# Side-chain swaps in a minibinder against a Leuconostoc tetratricopeptide repeat domain

The target is a tetratricopeptide repeat domain from Leuconostoc.

Target sequence: MMTTQDNILLKSAIKMRHEKEFKASNRILKKLDAKYPLNANIQYQYAWSFDILGQEREAVPHYYAAIDNNGLESVDLENAYLGLGSTLRSIGSYDESLDILSKGTELFPTNNALKVFKGMTLYNLKRFKESSTILLQCLIETSEDTDIKSYAKALGLYSQDLDQTF

Starting binder sequence: MARELAEKFTLDELVKLLAIAKDNAEYYSEELYETGSEEARQKYDAAYALVTELYKAIKEVRER

All structures and outcomes here are computed rather than measured, with each effect drawn from a comparison of predicted interfaces.

## Round 1. Lys56

The first swap changes binder lysine 56 to arginine in helix 3, where the lysine rests against target Tyr64 and forms a salt bridge with target Glu96. The result is a predicted loss.

Arg56 keeps the salt bridge but leaves Tyr64, and binder Tyr55 loses its contact with target Pro61. The broader guanidinium group probably supplies the charge at the expense of fit.

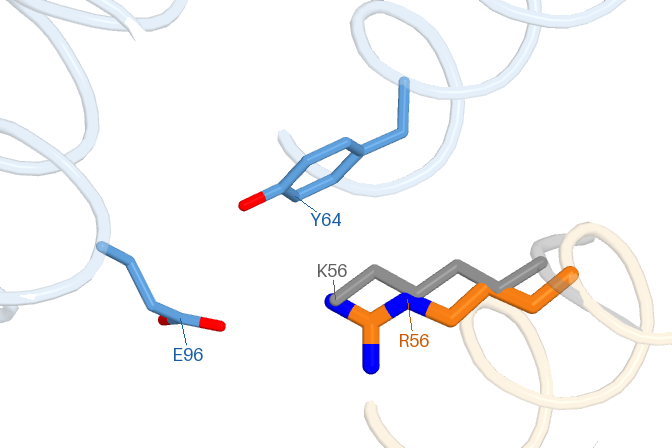
Lysine 56 to arginine, with the old side chain in gray, the new one in orange and target Tyr64 and Glu96 in blue. Only one of the repeated predictions is pictured each time, with dashes for its possible hydrogen bonds; the text counts only contacts that most of the models share.

## Round 2. Lys59 and Arg62

Near the end of helix 3, this round changes lysine 59 to arginine and arginine 62 to valine. Lys59 lies against target Asp68 in a salt bridge, while Arg62 hydrogen-bonds to target Asn69. The variant comes out far behind the starting design in the prediction.

No reliable binding arrangement emerges. Valine's side chain cannot hydrogen-bond, which may contribute, but either swap could be responsible.

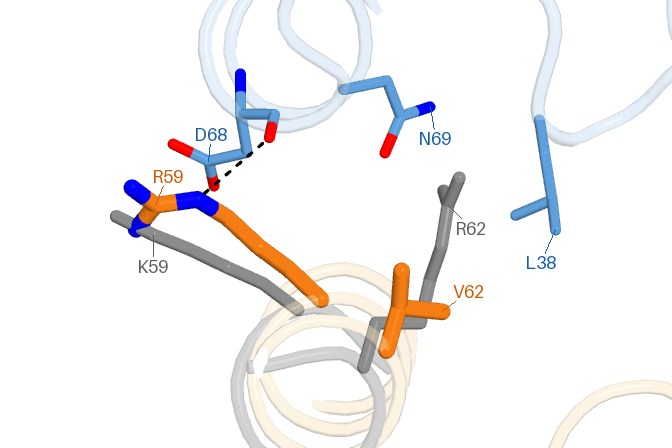
Lysine 59 to arginine and arginine 62 to valine, with target Leu38, Asp68 and Asn69.

## Round 3. Tyr55

Changing tyrosine 55 to arginine replaces a helix 3 residue that hydrogen-bonds to the target's Asp33, Gln43 and Pro37 backbone, and nestles against its Leu38, Pro61 and Ala65. The modelled interaction gets much weaker.

The binder's placement becomes uncertain. This site appears to need a ring for its nonpolar walls and a hydroxyl for its polar groups, a combination arginine lacks.

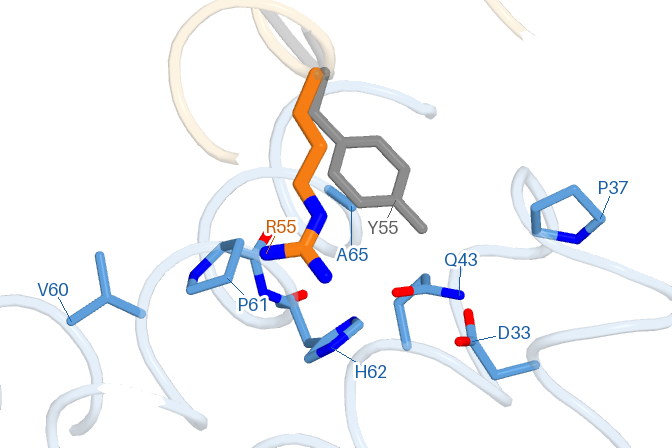
Tyrosine 55 to arginine, overlaid on the earlier design's pose, with target residues including Asp33, Pro37, Gln43 and Pro61.

## Round 4. Arg62

The swap is arginine 62 to lysine, at the helix 3 position that hydrogen-bonds to target Asn69. It brings a predicted gain, and the variant becomes the best design so far.

Lys62 preserves both the hydrogen bond and the positive charge. Its smaller head may sit more easily here, though the unchanged contact does not explain the gain.

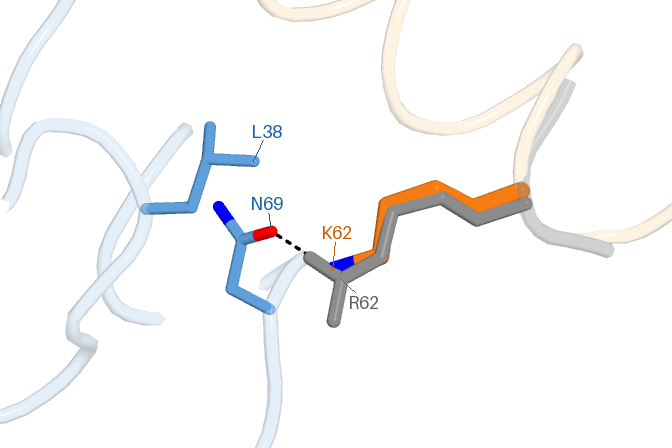
Arginine 62 to lysine, with target Leu38 and Asn69.

## Round 5. Tyr48 and Ile58

Two helix 3 swaps come together, tyrosine 48 to arginine and isoleucine 58 to aspartate. Tyr48 lies across target Arg57 and Glu58, and Ile58 meets target Leu38. This variant is expected to be a much weaker binder.

Its contacts cannot be assigned with confidence. A positive charge beside Arg57 and a carboxylate against nonpolar Leu38 are both plausible causes.

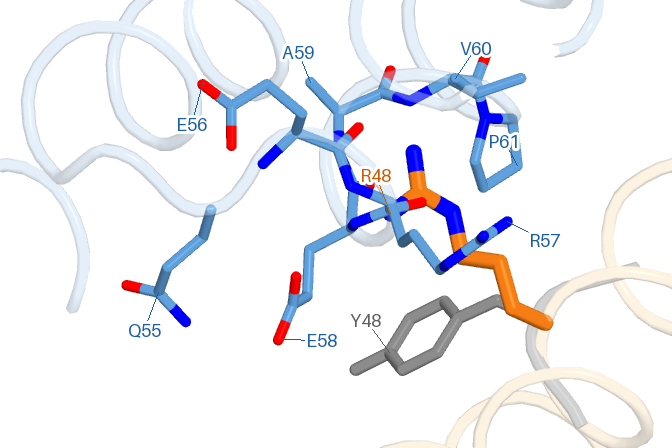
Tyrosine 48 to arginine, overlaid on the earlier design's pose, with target residues Gln55 through Pro61.

## Round 6. Glu26 and Glu63

This round changes glutamate 26 to alanine in helix 2 and glutamate 63 to alanine in helix 3. Glu26 forms a salt bridge with target Lys30, whereas Glu63 has no lasting partner on the target. A large predicted loss follows.

Neither alanine holds a target contact, and binder Tyr48 slips off target Arg57. The missing salt bridge may matter, but an indirect effect of position 63 cannot be excluded.

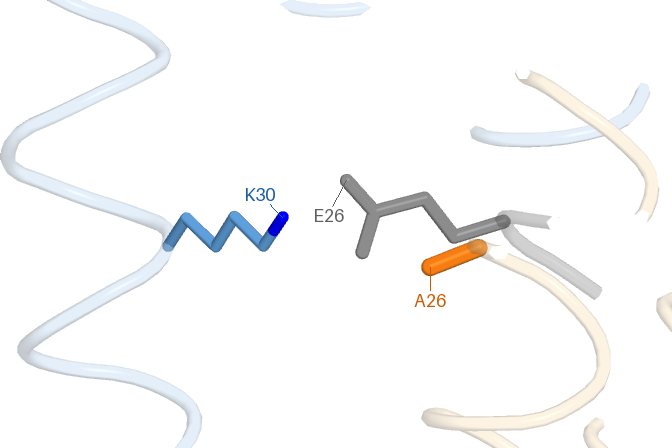
Glutamate 26 to alanine, with target Lys30.

## Round 7. Asp45 and Tyr48

The swaps are aspartate 45 to leucine and tyrosine 48 to glutamine, both in helix 3. Asp45 sits against target Arg57 and pairs with its charge, while Tyr48 covers target Arg57 and Glu58. In the prediction, the pair falls far behind.

Leu45 still touches Arg57 but offers no salt bridge, and Gln48 reaches only Glu58. Together they probably loosen the hold on Arg57.

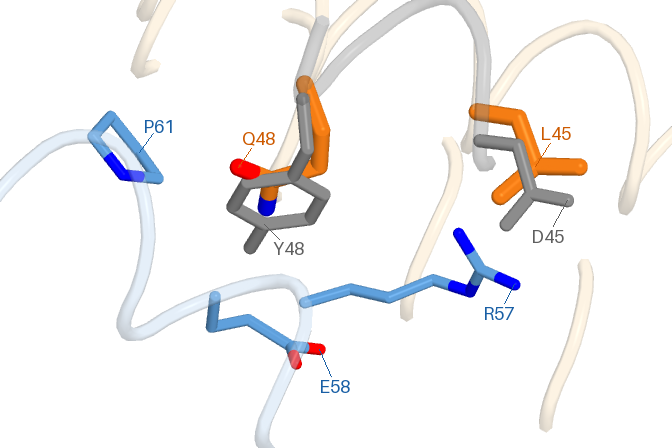
Aspartate 45 to leucine and tyrosine 48 to glutamine, with target Arg57, Glu58 and Pro61.

## Round 8. Tyr44 and Val51

Also in helix 3, this round changes tyrosine 44 to phenylalanine and valine 51 to glutamate. Tyr44 leans on target Arg57 and Glu58, hydrogen-bonding to the latter, and Val51 touches target Pro61. The modelled interaction weakens sharply.

The complex has no dependable geometry. Removing the hydroxyl, placing a charge against proline, or both could account for this.

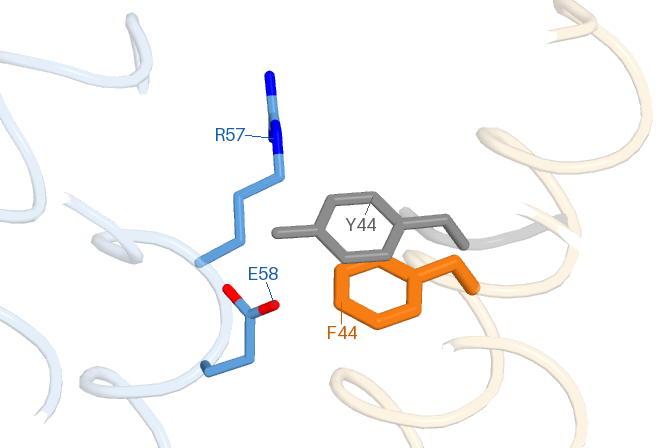
Tyrosine 44 to phenylalanine, with target Arg57 and Glu58.

## Round 9. Val51

Changing valine 51 to leucine enlarges the helix 3 side chain that meets target Pro61. The prediction is essentially level, and valine is retained.

Leu51 makes the same contact, suggesting that a slightly larger nonpolar group fits without adding anything useful.

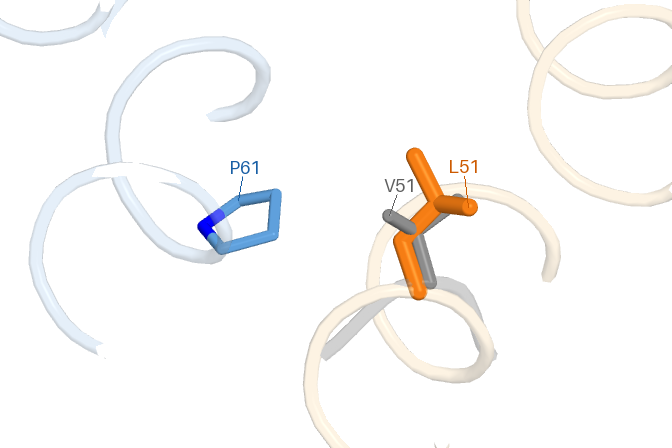
Valine 51 to leucine, with target Pro61.

## Round 10. Lys62

The swap of lysine 62 to glutamate reverses the charge on the helix 3 residue that hydrogen-bonds to target Asn69. The predicted loss is large.

The binder no longer docks convincingly. Unlike lysine and arginine, charged glutamate cannot donate a side-chain hydrogen bond, and it may also be repelled by target Asp68.

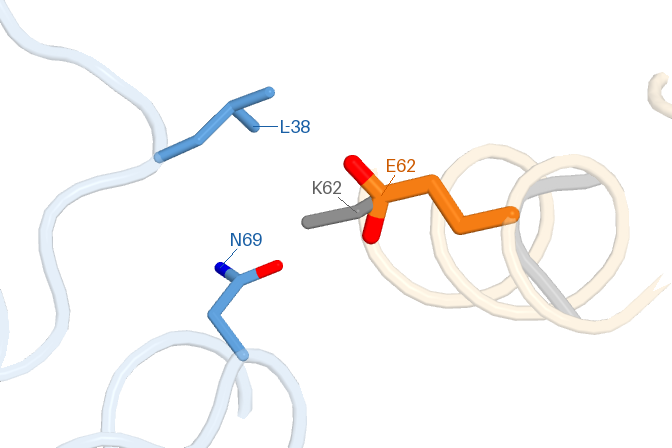
Lysine 62 to glutamate, with target Leu38 and Asn69.

## Round 11. Tyr48

This round changes tyrosine 48 to histidine, where helix 3 faces target Arg57 and Glu58 and the tyrosine contacts both. The variant comes out far behind in the prediction.

His48 stays against Glu58 but loses Arg57, as glutamine did in round 7. The smaller ring seems unable to span both side chains.

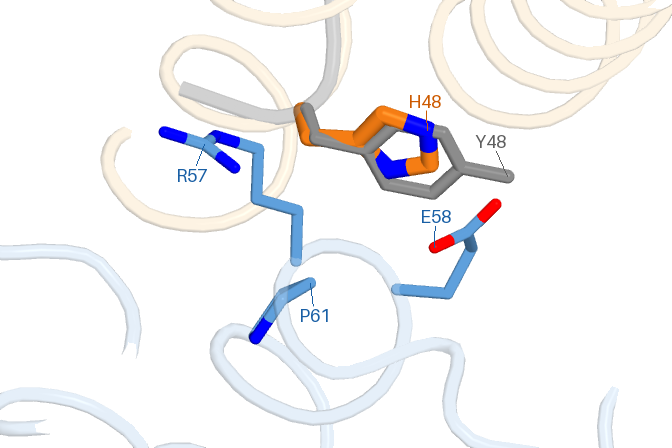
Tyrosine 48 to histidine, with target Arg57, Glu58 and Pro61.

## Round 12. Lys22 and Ser29

Helix 2 receives two swaps, lysine 22 to tyrosine and serine 29 to histidine. Lys22 forms a salt bridge with target Asp33, and Ser29 only grazes target Glu58. A much weaker binder is expected.

No trustworthy arrangement is found. The lost charge pair or crowding by either new ring could be the cause.

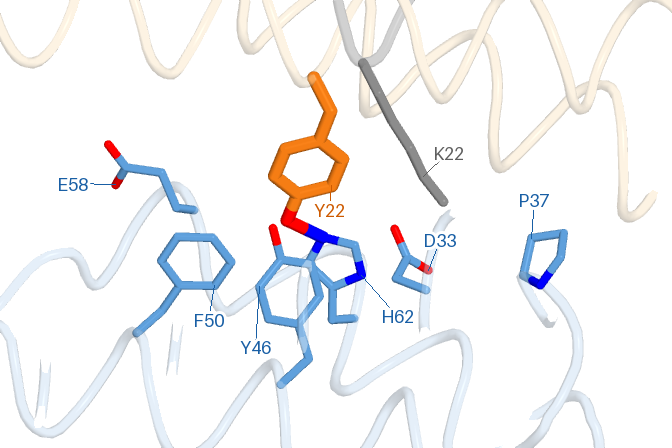
Lysine 22 to tyrosine, with target residues including Asp33, Pro37, Tyr46 and Phe50.

## Round 13. Val15 and Tyr55

The swaps are valine 15 to tyrosine in helix 2 and tyrosine 55 to lysine in helix 3. Val15 brushes target Pro37 and Leu38, while Tyr55 fills the site reaching from target Asp33 and Gln43 to Pro61 and Ala65. The modelled interaction gets far weaker.

Where the binder sits is left unresolved. By analogy with round 3, losing Tyr55 may be enough, although bulk at position 15 could contribute.

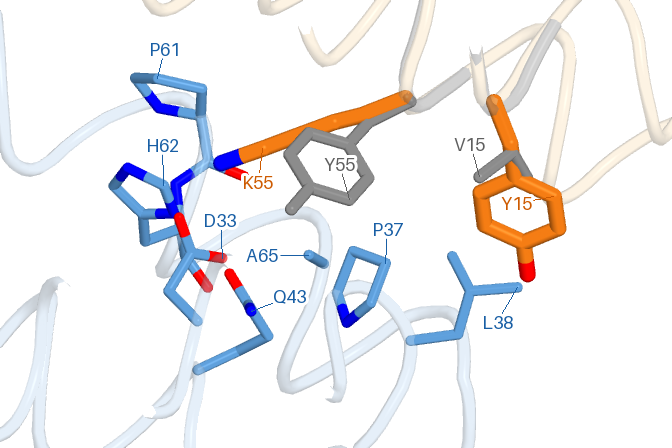
Valine 15 to tyrosine and tyrosine 55 to lysine, overlaid on the earlier design's pose, with target residues including Asp33, Pro37, Leu38 and Gln43.

## Round 14. Tyr48

Tyrosine 48 to arginine is now tried alone, replacing the helix 3 ring that covers target Arg57 and Glu58. It produces a large predicted loss.

The binding geometry is again doubtful, so this swap is damaging even without its partner from round 5. As with histidine, the missing tyrosine surface probably matters, perhaps compounded here by repulsion from Arg57.

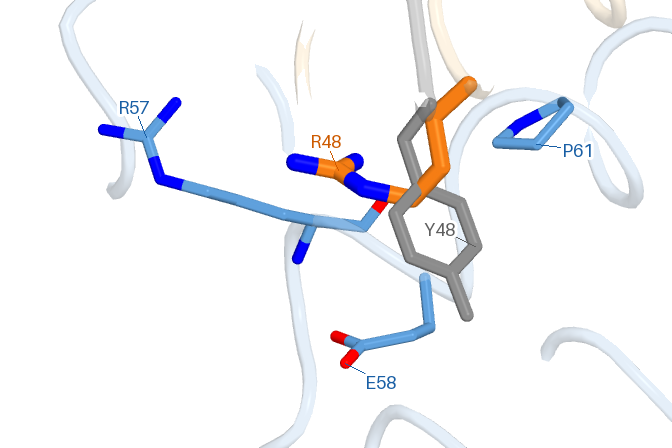
Tyrosine 48 to arginine, with target Arg57, Glu58 and Pro61.

## Round 15. Val15 and Tyr33

In helix 2, this round changes valine 15 to isoleucine and tyrosine 33 to alanine. Val15 lightly touches target Pro37 and Leu38, and binder Tyr33 makes no persistent target contact. The variant comes out ahead in the prediction, and both swaps join Lys62 in the best design so far.

Ile15 still only skims the same residues, and Ala33 holds no contact either. The contacts do not explain the gain, and neither swap can be credited alone.

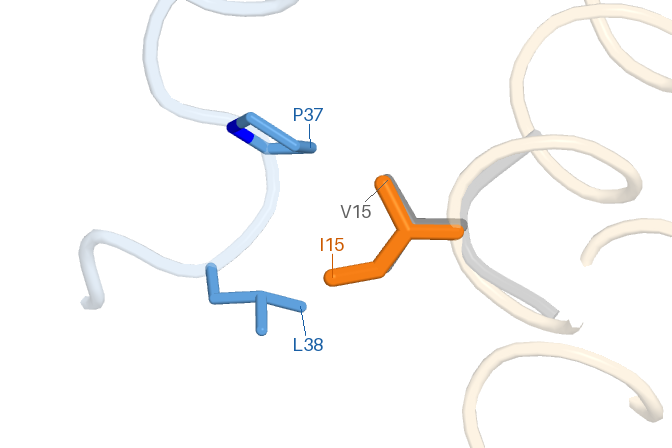
Valine 15 to isoleucine, with target Pro37 and Leu38.

## Round 16. Asp45

Changing aspartate 45 to glutamate lengthens the helix 3 acid that lies against target Arg57 in a salt bridge. The modelled interaction gets stronger, and the swap is carried forward.

Glu45 keeps the packing and the salt bridge, while binder Arg41 no longer sits close to the like-charged Arg57. The extra reach may preserve the favorable pair while letting the arginines move apart.

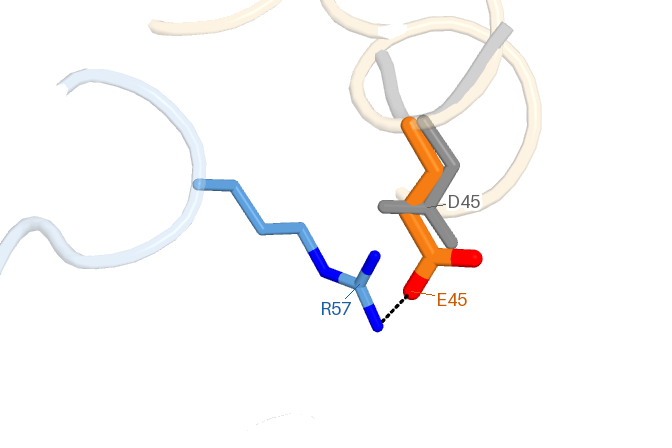
Aspartate 45 to glutamate, with target Arg57.

## Round 17. Glu26

The swap is glutamate 26 to arginine, at the helix 2 position that forms a salt bridge with target Lys30. The variant is expected to be a weaker binder than the best design so far.

Arg26 rests against Lys30, but the charges now match, so repulsion probably replaces attraction. The loss is smaller than in round 6, perhaps because some packing remains or because binder Glu63 is intact.

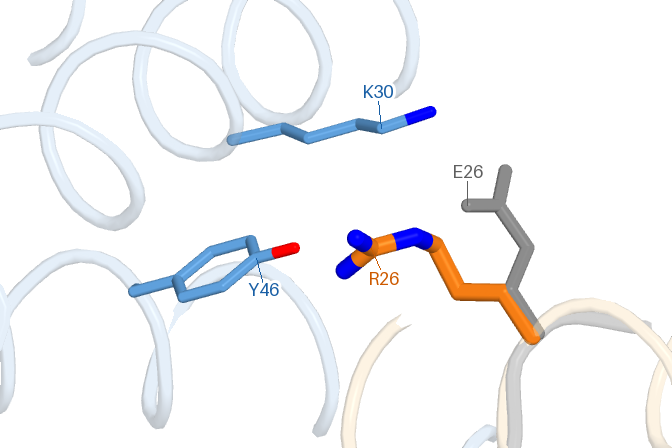
Glutamate 26 to arginine, with target Lys30 and Tyr46.

## The resulting design and the target's preferences

The best design overall is: MARELAEKFTLDELIKLLAIAKDNAEYYSEELAETGSEEARQKYEAAYALVTELYKAIKEVKER

It combines arginine 62 to lysine, valine 15 to isoleucine, tyrosine 33 to alanine and aspartate 45 to glutamate, and is expected to be a much stronger binder than the start. Its confidently modelled interface retains the original pairings and adds a hydrogen bond from binder Ser29 to target Glu58.

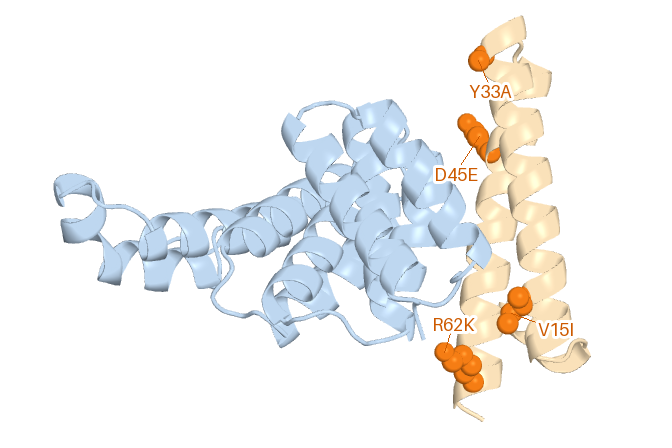
The whole final complex, with the target in pale blue, the binder in pale orange and side chains that differ from the start as orange spheres.

The predictions favor an interface carried by helix 3. Binder Tyr55 supplies a ring and hydroxyl for the mixed site around target Asp33, Gln43 and Pro61, and binder Tyr48 spans target Arg57 and Glu58. Binder Tyr44 and Ile58 add packing, though neither was changed alone, and position 51 accepts valine or leucine.

Around this core, the predictions favor complementary side chains of particular shapes: glutamate over aspartate at 45 for target Arg57, and lysine over arginine at 56 for target Tyr64 and Glu96, and at 62 for target Asn69. An acid at 26 suits target Lys30. Binder Lys22 and Lys59 pair with target Asp33 and Asp68, although their individual contributions remain untested.

The predictions disfavor replacing Tyr48 or Tyr55 with smaller polar or positively charged residues, and reversing the charge at 26 or 62. Paired swaps also warn, less conclusively, against acids at nonpolar positions 51 and 58 and bulky rings at 15, 22 and 29.